# Mutating a nanobody against a DUF192 domain-containing protein

Target, a DUF192 domain-containing protein from Actinomycetes: MKLHNGRGWLKKDGTRIAPLEVAASHKKRTRGLLGRNGVEGAFLISPCSGVHTFQMRFPLDVAYLDRSWTVIAIVRMKRNRLGRNRLRARHVLEAEWGALERWGVSRGDRLEIEYDATR

Starting nanobody, numbered sequentially along the chain: DVQLQESGGGLVQAGGSLRLSCAASGSIFDLSVMGWWRQAPGKEREFVARILSSGNIGLADSVKGRFTISIDSAENTLALQMNRLKPEDTAVYYCFAFAFRSYWGQGTQVTVSS

The two are predicted to dock like this:
């Protein structure tokens, strides 16, 4: 699947669990959530295998996903922190603090994304 | 992958100065964060200074007013100017960069004698 910038849905077991924003271009991946006061749903950065929260305005829930879209690690990150590299990670999913638990996302889950229909 | 190589470490008397440099294998402008961390014997690696691609600079409280971080775009290097060095600044200093993951140099020893 080719990834591109856009909006859609994060899915688990065929069910939409959160609205999704995808950052796939170099510019969008570099910016991330900087300058924002929060995130409503899930924010996917891909390709990506690390996380930092320098200059972030809010703390994050972070899921690291491997090439098969399986969650290999979940961490909660306060602002102004550097996360560990994950050798197998290929995608990083960011959400507001506590959101991954509320959505029932756990290590070992296989996630999917669905883009909105656009012109 | 980004490869980082530090230089400029050494032995210096308390009150002295050192300038560390870090050369990057790719364009420094492709990095969203660059910075310096240090590790004293028996201690955890700790943050020293960073600069974001936006130009935003952060320094650890222990080095504010004494250390300056900068980028030399012509030389494609990151620098750390360390003034008024204290024995507690003794550590291995690691160059650090971030572009969708962390990259670390091998480190350079700084020793400040009393």
């Amino acid at each position: 699947m080719k990834l591109h910038n856009g909006r859609g849905w994060l899915k688990k077991d065929g069910t939409r669990i959160a609205p999704l924003e995808v950052a796939a271009s170099h510019k969008k991946r570099t910016r991330g959530l900087l300058g924002r006061n929060g995130v409503e749903g899930a924010f996917l950065i891909s390709p990506c295998s690390g996380v930092h929260t320098f200059q972030m305005r809010f703390p994050l829930d972070v899921a690291y996903l491997d090439r098969s879209w399986t969650v290999i690690a979940i961490v909660r990150m306060k602002r102004n922190r550097l996360g560990r590299n994950r050798l197998r990670a290929r995608h990083v999913l960011e959400a507001e603090w506590g959101a991954l638990e509320r959505w029932g996302v756990s290590r070992g889950d296989r996630l999917e994304i669905e883009y909105d229909a656009t012109r | 992958d980004v490869q980082l190589q530090e230089s400029g470490g050494g032995l210096v008397q308390a009150g002295g100065s050192l300038r560390l440099s870090c050369a990057a294998s790719g364009s420094i402008f492709d990095l969203s964060v660059m910075g310096w961390w240090r590790q004293a014997p028996g201690k955890e690696r700790e943050f020293v200074a960073r600069i974001l691609s936006s130009g935003n600079i952060g320094l650890a409280d222990s080095v504010k007013g004494r250390f300056t971080i900068s980028i030399d775009s012509a030389e494609n290097t990151l620098a750390l100017q360390m003034n008024r060095l204290k024995p507690e600044d003794t550590a291995v200093y690691y160059c650090f960069a971030f572009a969708f993951r962390s990259y670390w140099g091998q480190g350079t020893q700084v020793t400040v004698s009393s």

All structures and binding changes here are computed predictions, not measurements.

## Leu52Phe + Ala99Lys

The nanobody's Leu52, in CDR2, rests against target Gln55, while Ala99 in CDR3 has no consistent partner. Is this pair predicted to improve binding, or is it a liability?

Result: Neither; it's predicted to be neutral. Phe52 reaches target His52 and Phe54 as well as Gln55, and Lys99 meets target His26. The added contacts bring no net benefit, so the starting sequence remains the working design.

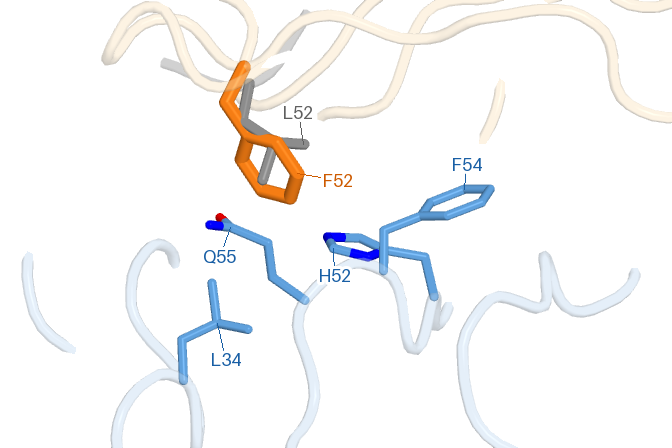
Leu52Phe by target Leu34, His52, Phe54 and Gln55, with the old side chain gray, the new one orange and target residues blue. Only one of the repeated predictions is pictured each time, with dashes for its possible hydrogen bonds; the text counts only contacts that most of the models share.

## Phe98Glu + Arg101Gln

In CDR3, Phe98 lies against target Gly50, Val51, His52 and Leu82, and Arg101 against target Asn85. Is this change neutral for predicted binding?

Result: No, it's highly detrimental, and the nanobody cannot be placed reliably. A charge in Phe98's largely nonpolar site is a plausible cause, though Arg101Gln may contribute.

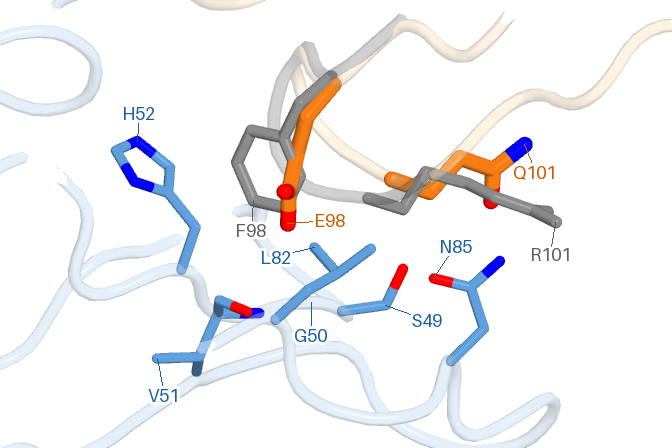
Phe98Glu + Arg101Gln, overlaid on the earlier pose, with target Ser49, Gly50, Val51, His52, Leu82 and Asn85.

## Phe100Trp

Phe100 in CDR3 nestles among target His26, Arg29, Thr30 and Cys48, its backbone hydrogen-bonded to those of target Ser49 and Gly50. Does the variant show enhanced predicted affinity over the working design?

Result: No, greatly diminished. No dependable binding mode emerges, suggesting that tryptophan's double ring is too bulky for this pocket.

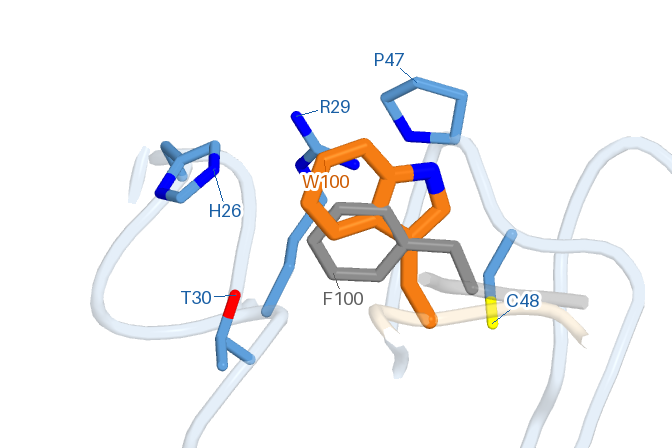
Phe100Trp among target His26, Arg29, Thr30, Pro47 and Cys48.

## Asp30Trp + Ser102Lys

Asp30 in CDR1 grazes target His26, and the backbone of Ser102 in CDR3 hydrogen-bonds to target Asn85. Should these mutations help or hinder modelled binding?

Result: They hinder it severely, leaving the complex uncertain. Either larger side chain might crowd the interface, and Lys102 would add positive charge near target Arg84.

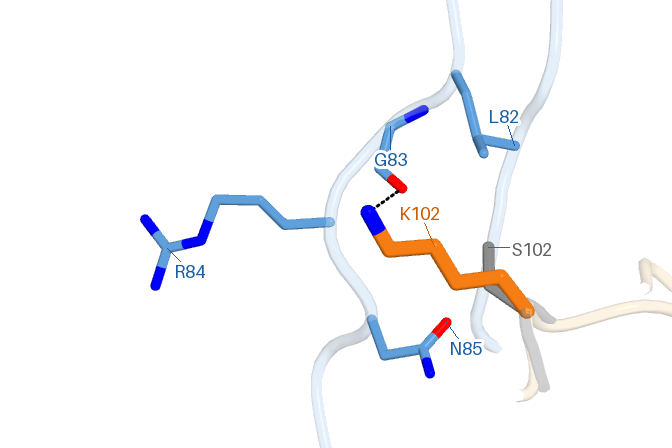
Ser102Lys beside target Leu82, Gly83, Arg84 and Asn85.

## Ser32Ala + Ser102Ala

Ser32 in CDR1 brushes target Thr30 and His52, while Ser102 bonds to target Asn85 through its backbone. Is removing both hydroxyls expected to be neutral for binding?

Result: Yes, neutral. Ala32 still skims Thr30, and Ala102 keeps the backbone bond while touching target Leu82. Neither hydroxyl appears essential, and the working design is unchanged.

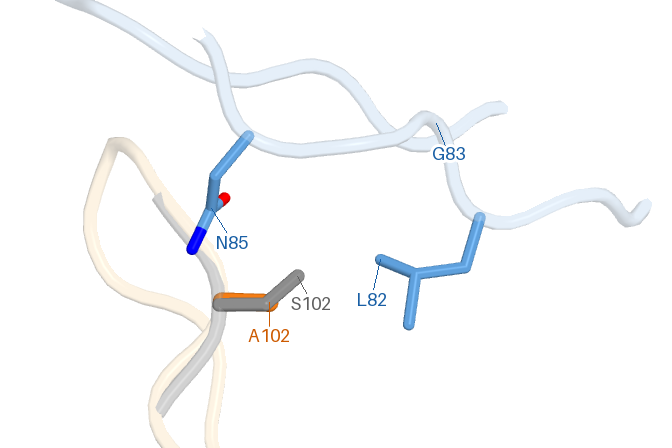
Ser102Ala with target Leu82, Gly83 and Asn85.

## Ser54Tyr + Ser102Tyr

The nanobody's Ser54, in CDR2, lightly touches target Gln55, and Ser102 has its backbone bond to target Asn85. Does the double tyrosine variant have higher predicted affinity?

Result: No, much lower, with no trustworthy placement on the target. One or both sites may lack room for a ring.

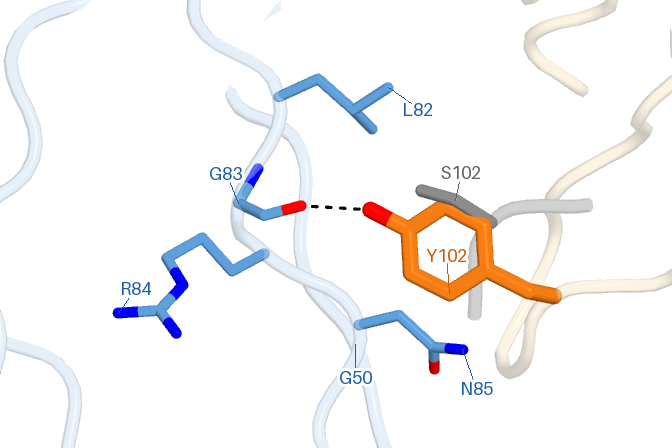
Ser102Tyr near target Gly50, Leu82, Gly83, Arg84 and Asn85.

## Asn56Thr + Ser102Asn

Asn56 in CDR2 leans on target Gln55, while Ser102 again offers only its backbone bond to target Asn85. Is this pair a predicted asset for binding, or a liability?

Result: It's an asset, and this becomes the working design. Thr56 hydrogen-bonds to Gln55. Asn102 retains the backbone bond, sits against target Leu82 and Asn85, and adds a hydrogen bond to the backbone of target Gly83. Either new polar link could explain the gain, which comes despite Phe98 losing contact with Leu82.

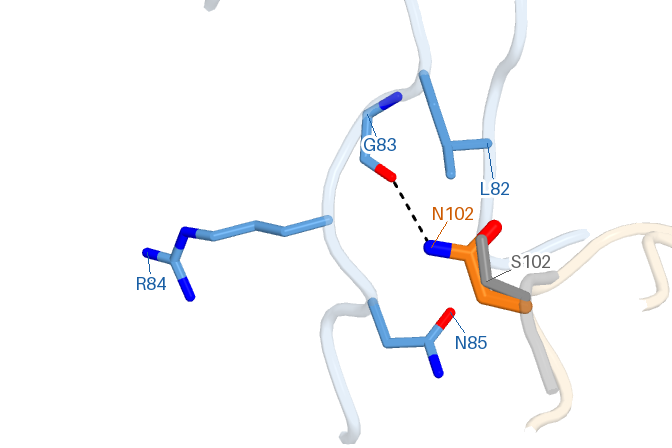
Ser102Asn alongside target Leu82, Gly83, Arg84 and Asn85.

## Leu52Met

In the working design, Leu52 touches both Phe54 and Gln55 of the target. Is methionine a neutral replacement as far as predicted binding goes?

Result: No, it's beneficial, and Met52 is carried forward. Its partners are the same, so the contacts alone don't explain the gain. A flexible, unbranched side chain may fit them more closely.

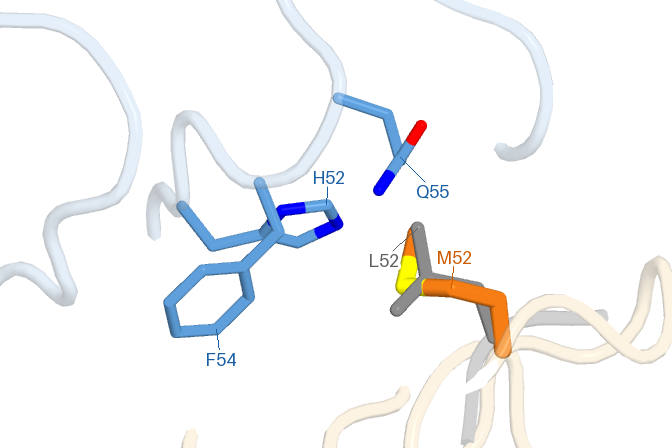
Leu52Met against target His52, Phe54 and Gln55.

## Thr56Asp + Ala99Leu

Thr56 now only grazes target Gln55, and Ala99 still lacks a regular partner. Does this variant surpass the working design in computed affinity?

Result: Yes, it's enhanced, and both mutations are kept. Asp56 makes fuller contact with Gln55, and Leu99 just reaches target His26. These modest additions don't reveal which mutation matters.

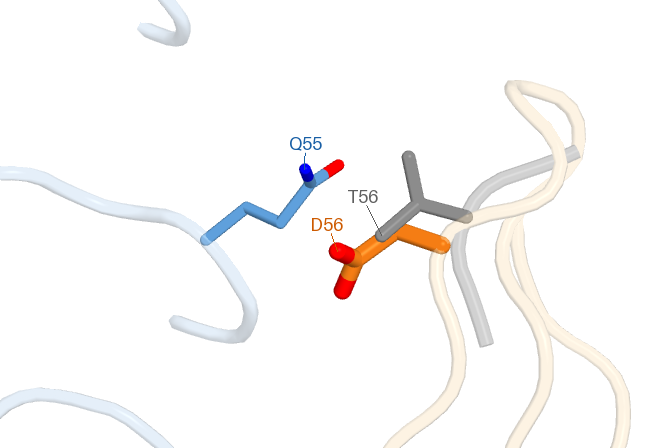
Thr56Asp next to target Gln55.

## Phe96Tyr + Arg101Asn

Phe96 in CDR3 contacts target Leu82, while Arg101 now skims target Ser49, Gly50 and Asn85. Do these mutations improve modelled binding or undermine it?

Result: They undermine it badly. Tyr96 still meets Leu82 and Asn101 settles against Ser49, so no cause is obvious. A hydroxyl in nonpolar surroundings could be costly, as could losing the arginine.

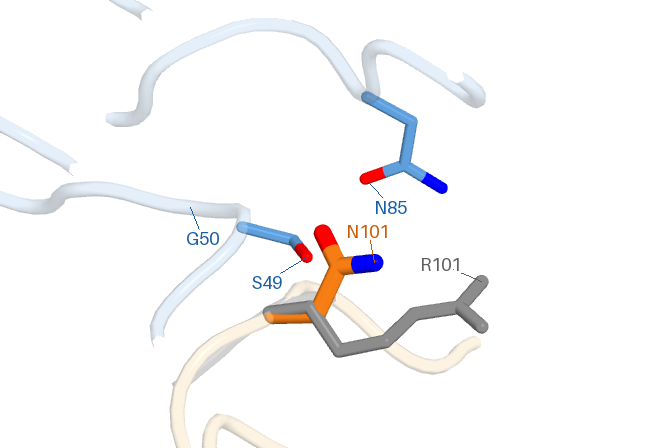
Arg101Asn with target Ser49, Gly50 and Asn85.

## Ser32Gly

Ser32 makes only marginal contact with target Thr30. Is glycine expected to leave binding unchanged?

Result: No, it's strongly detrimental. Gly32 loses that contact, which seems too little to explain the drop. Since alanine is tolerated in an earlier pair, glycine's flexibility may be the problem, loosening CDR1.

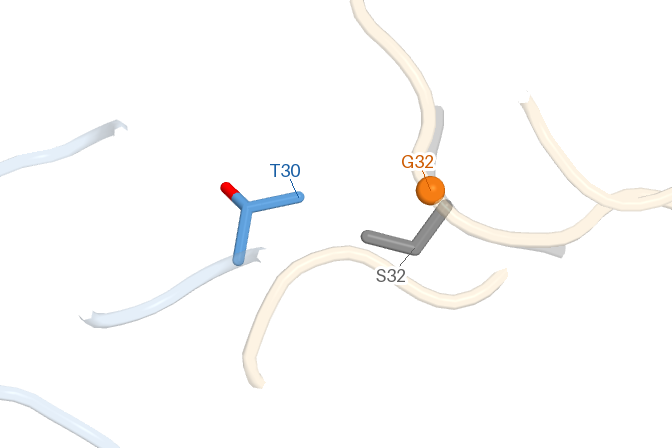
Ser32Gly near target Thr30.

## Arg50Trp + Met52Ser

In CDR2, Arg50 lies against target Phe54, and Met52 against target Phe54 and Gln55. Does the variant show enhanced predicted affinity?

Result: No, sharply diminished. Trp50 touches both residues and the nanobody's Phe96 gains contact with Phe54, but Ser52 keeps only a faint touch on Gln55. Lost methionine packing, tryptophan's bulk or both may be responsible.

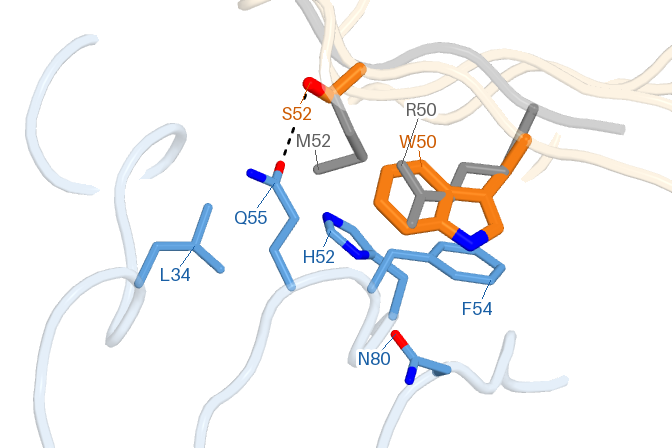
Arg50Trp + Met52Ser facing target Leu34, His52, Phe54, Gln55 and Asn80.

## Asp56Ala

Asp56 rests against target Gln55. Is trimming it to alanine predicted to help binding or harm it?

Result: Neither; it's neutral, and Asp56 stays. Ala56 has only slight contact with Gln55, so the carboxylate appears dispensable. This hints that Leu99 contributes to the earlier paired gain, though it is never tested alone.

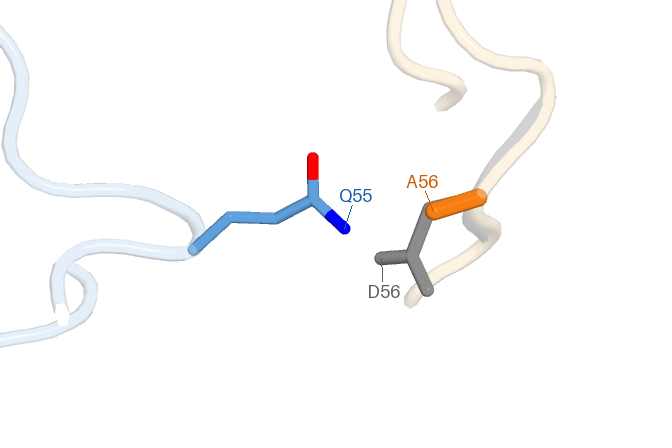
Asp56Ala beside target Gln55.

## Arg50Val + Phe96Leu

Arg50 contacts target Phe54, and Phe96 contacts target Leu82. Is shrinking both a neutral change for computed binding?

Result: No, it's beneficial, giving a new working design. Val50 and Leu96 keep those partners. The nanobody's framework Trp37 gains contact with Phe54 as its Val33 loses it, and Phe98 regains Leu82. Smaller nonpolar side chains may let the surfaces nest better, though neither mutation can take sole credit.

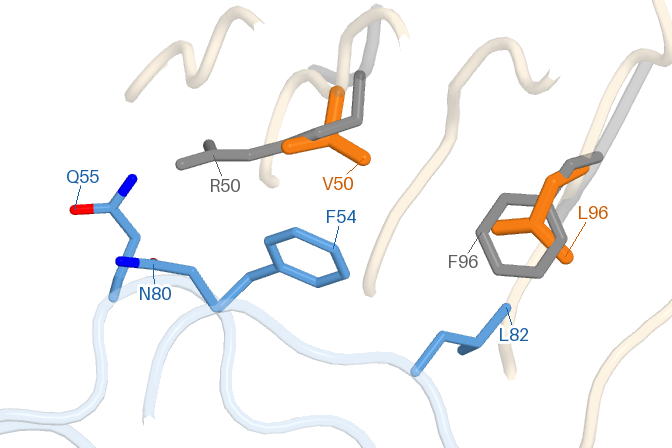
Arg50Val + Phe96Leu with target Phe54, Gln55, Asn80 and Leu82.

## Leu96Val

Leu96 sits against target Leu82. Does the valine variant have greater predicted affinity than the working design?

Result: No, it's diminished. Val96 scarcely reaches Leu82, and the nanobody's Trp104 loses that contact, although Arg101 gains one with target Asn85. Valine is probably too short to fill the space.

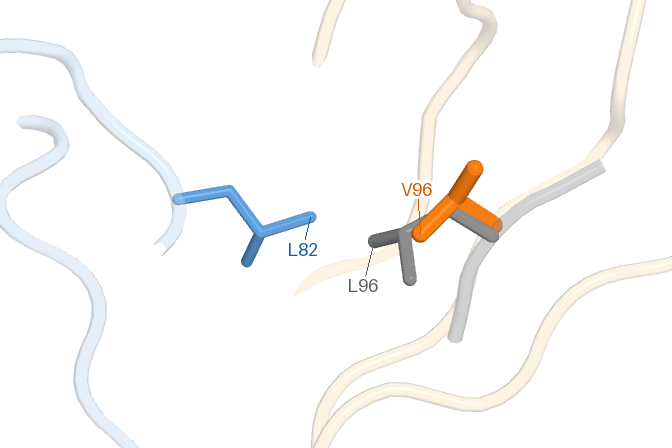
Leu96Val opposite target Leu82.

## Ile57Thr + Phe100Arg

Ile57 in CDR2 brushes target Gln55, and Phe100 fills the pocket of target His26, Arg29, Thr30 and Cys48. Is this pair expected to improve binding, or is it a liability?

Result: It's a liability. Thr57 still brushes Gln55, though Asp56 loses its contact there. Arg100 keeps the backbone bonds and hydrogen-bonds to His26 and Thr30, but brings positive charge close to Arg29. Repulsion and the loss of the ring may outweigh the new bonds.

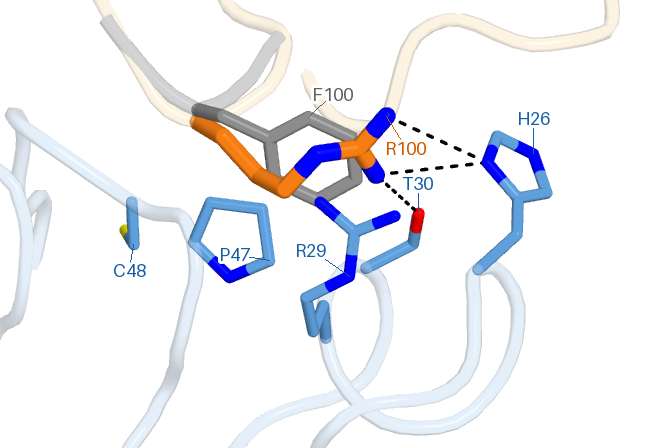
Phe100Arg among target His26, Arg29, Thr30, Pro47 and Cys48.

## Val50Leu + Phe100Tyr

Val50 touches target Phe54, and Phe100 occupies its pocket beside target His26. Are these conservative mutations neutral for predicted binding?

Result: No, they're detrimental. Leu50 still meets Phe54, but the nanobody's framework Phe47 no longer does. Tyr100 preserves the backbone bonds and trades packing against His26 for a hydrogen bond to it. Either slight enlargement could disturb a close fit.

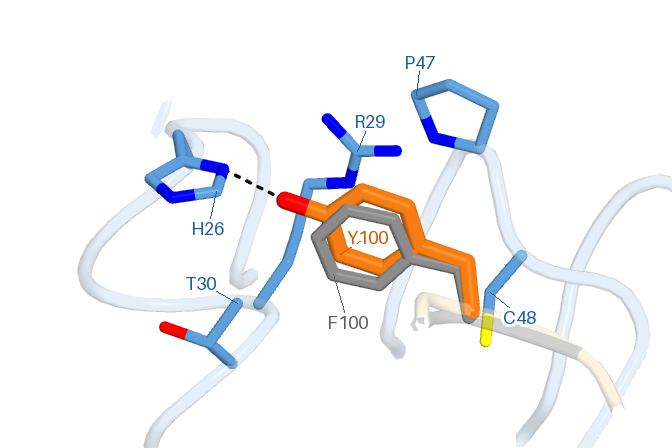
Phe100Tyr with target His26, Arg29, Thr30, Pro47 and Cys48.

## Phe98Asn

Phe98 spans target Gly50, Val51, His52 and Leu82. Does asparagine here enhance modelled affinity?

Result: No, it greatly diminishes it. Asn98 hydrogen-bonds to the Gly50 backbone and touches His52, but gives up Val51 and Leu82. New contacts from the nanobody's Ser32, Met52 and Leu99 don't compensate. As the earlier pair containing Phe98Glu also suggests, this site seems to need a large nonpolar side chain.

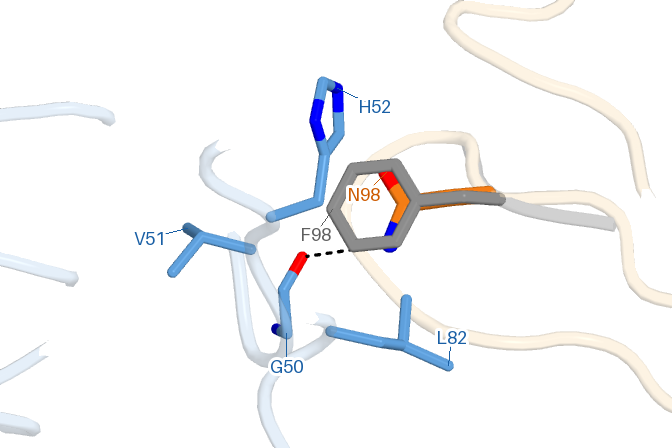
Phe98Asn against target Gly50, Val51, His52 and Leu82.

## Ile57Thr

Ile57 makes only glancing contact with target Gln55. On its own, is threonine predicted to help binding or hurt it?

Result: Neither; it's neutral, and Ile57 is retained. Thr57 grazes Gln55 too, while Asp56 slips from Gln55 and Phe98 from target Leu82. This points to Phe100Arg as the source of the loss when the two are combined.

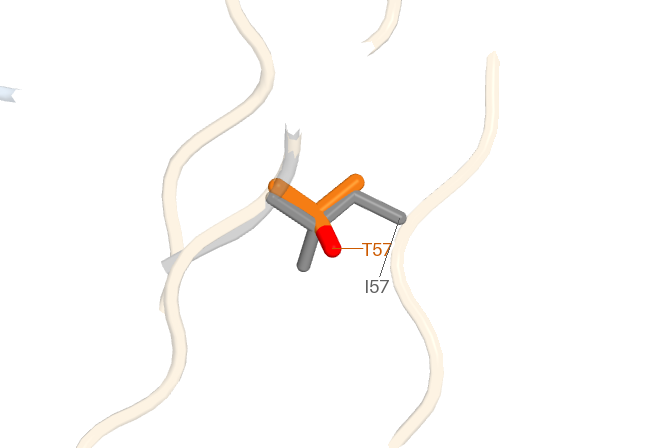
Ile57Thr, with no target residue near enough to be drawn.

## The resulting nanobody

The best design carries Arg50Val + Leu52Met + Asn56Asp + Phe96Leu + Ala99Leu + Ser102Asn. It is predicted to bind far better than the starting nanobody, through a confidently modelled interface.

Its sequence: DVQLQESGGGLVQAGGSLRLSCAASGSIFDLSVMGWWRQAPGKEREFVAVIMSSGDIGLADSVKGRFTISIDSAENTLALQMNRLKPEDTAVYYCLAFLFRNYWGQGTQVTVSS

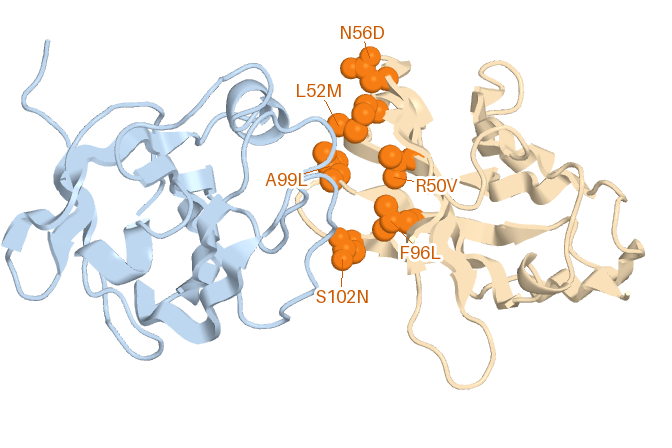
The final complex, with the target pale blue, the nanobody pale orange and side chains that differ from the start as orange spheres.

## What this target wants

The predictions favor two phenylalanine anchors in CDR3. Phe98 covers target Gly50, Val51, His52 and Leu82. Phe100 fills the pocket of target His26, Arg29, Thr30 and Cys48, while its backbone pairs with target Ser49 and Gly50.

Around these, they favor well-fitted nonpolar side chains. The nanobody's Trp37, Phe47, Val50 and Met52 gather around target Phe54, and its Trp37, Leu96 and Trp104 meet target Leu82. Position 102 suits a compact residue, with asparagine hydrogen-bonding to target Gly83 and Asn85. Positions 56 and 57, near target Gln55, are more forgiving.

The predictions disfavor small polar replacements at nanobody position 98, tryptophan or arginine at 100, valine at 96 and glycine at 32. Bulky residues at 102, serine at 52 and replacements for Arg101 also warrant caution, though they appear only in pairs. At the anchors, new hydrogen bonds never make up for a lost phenylalanine.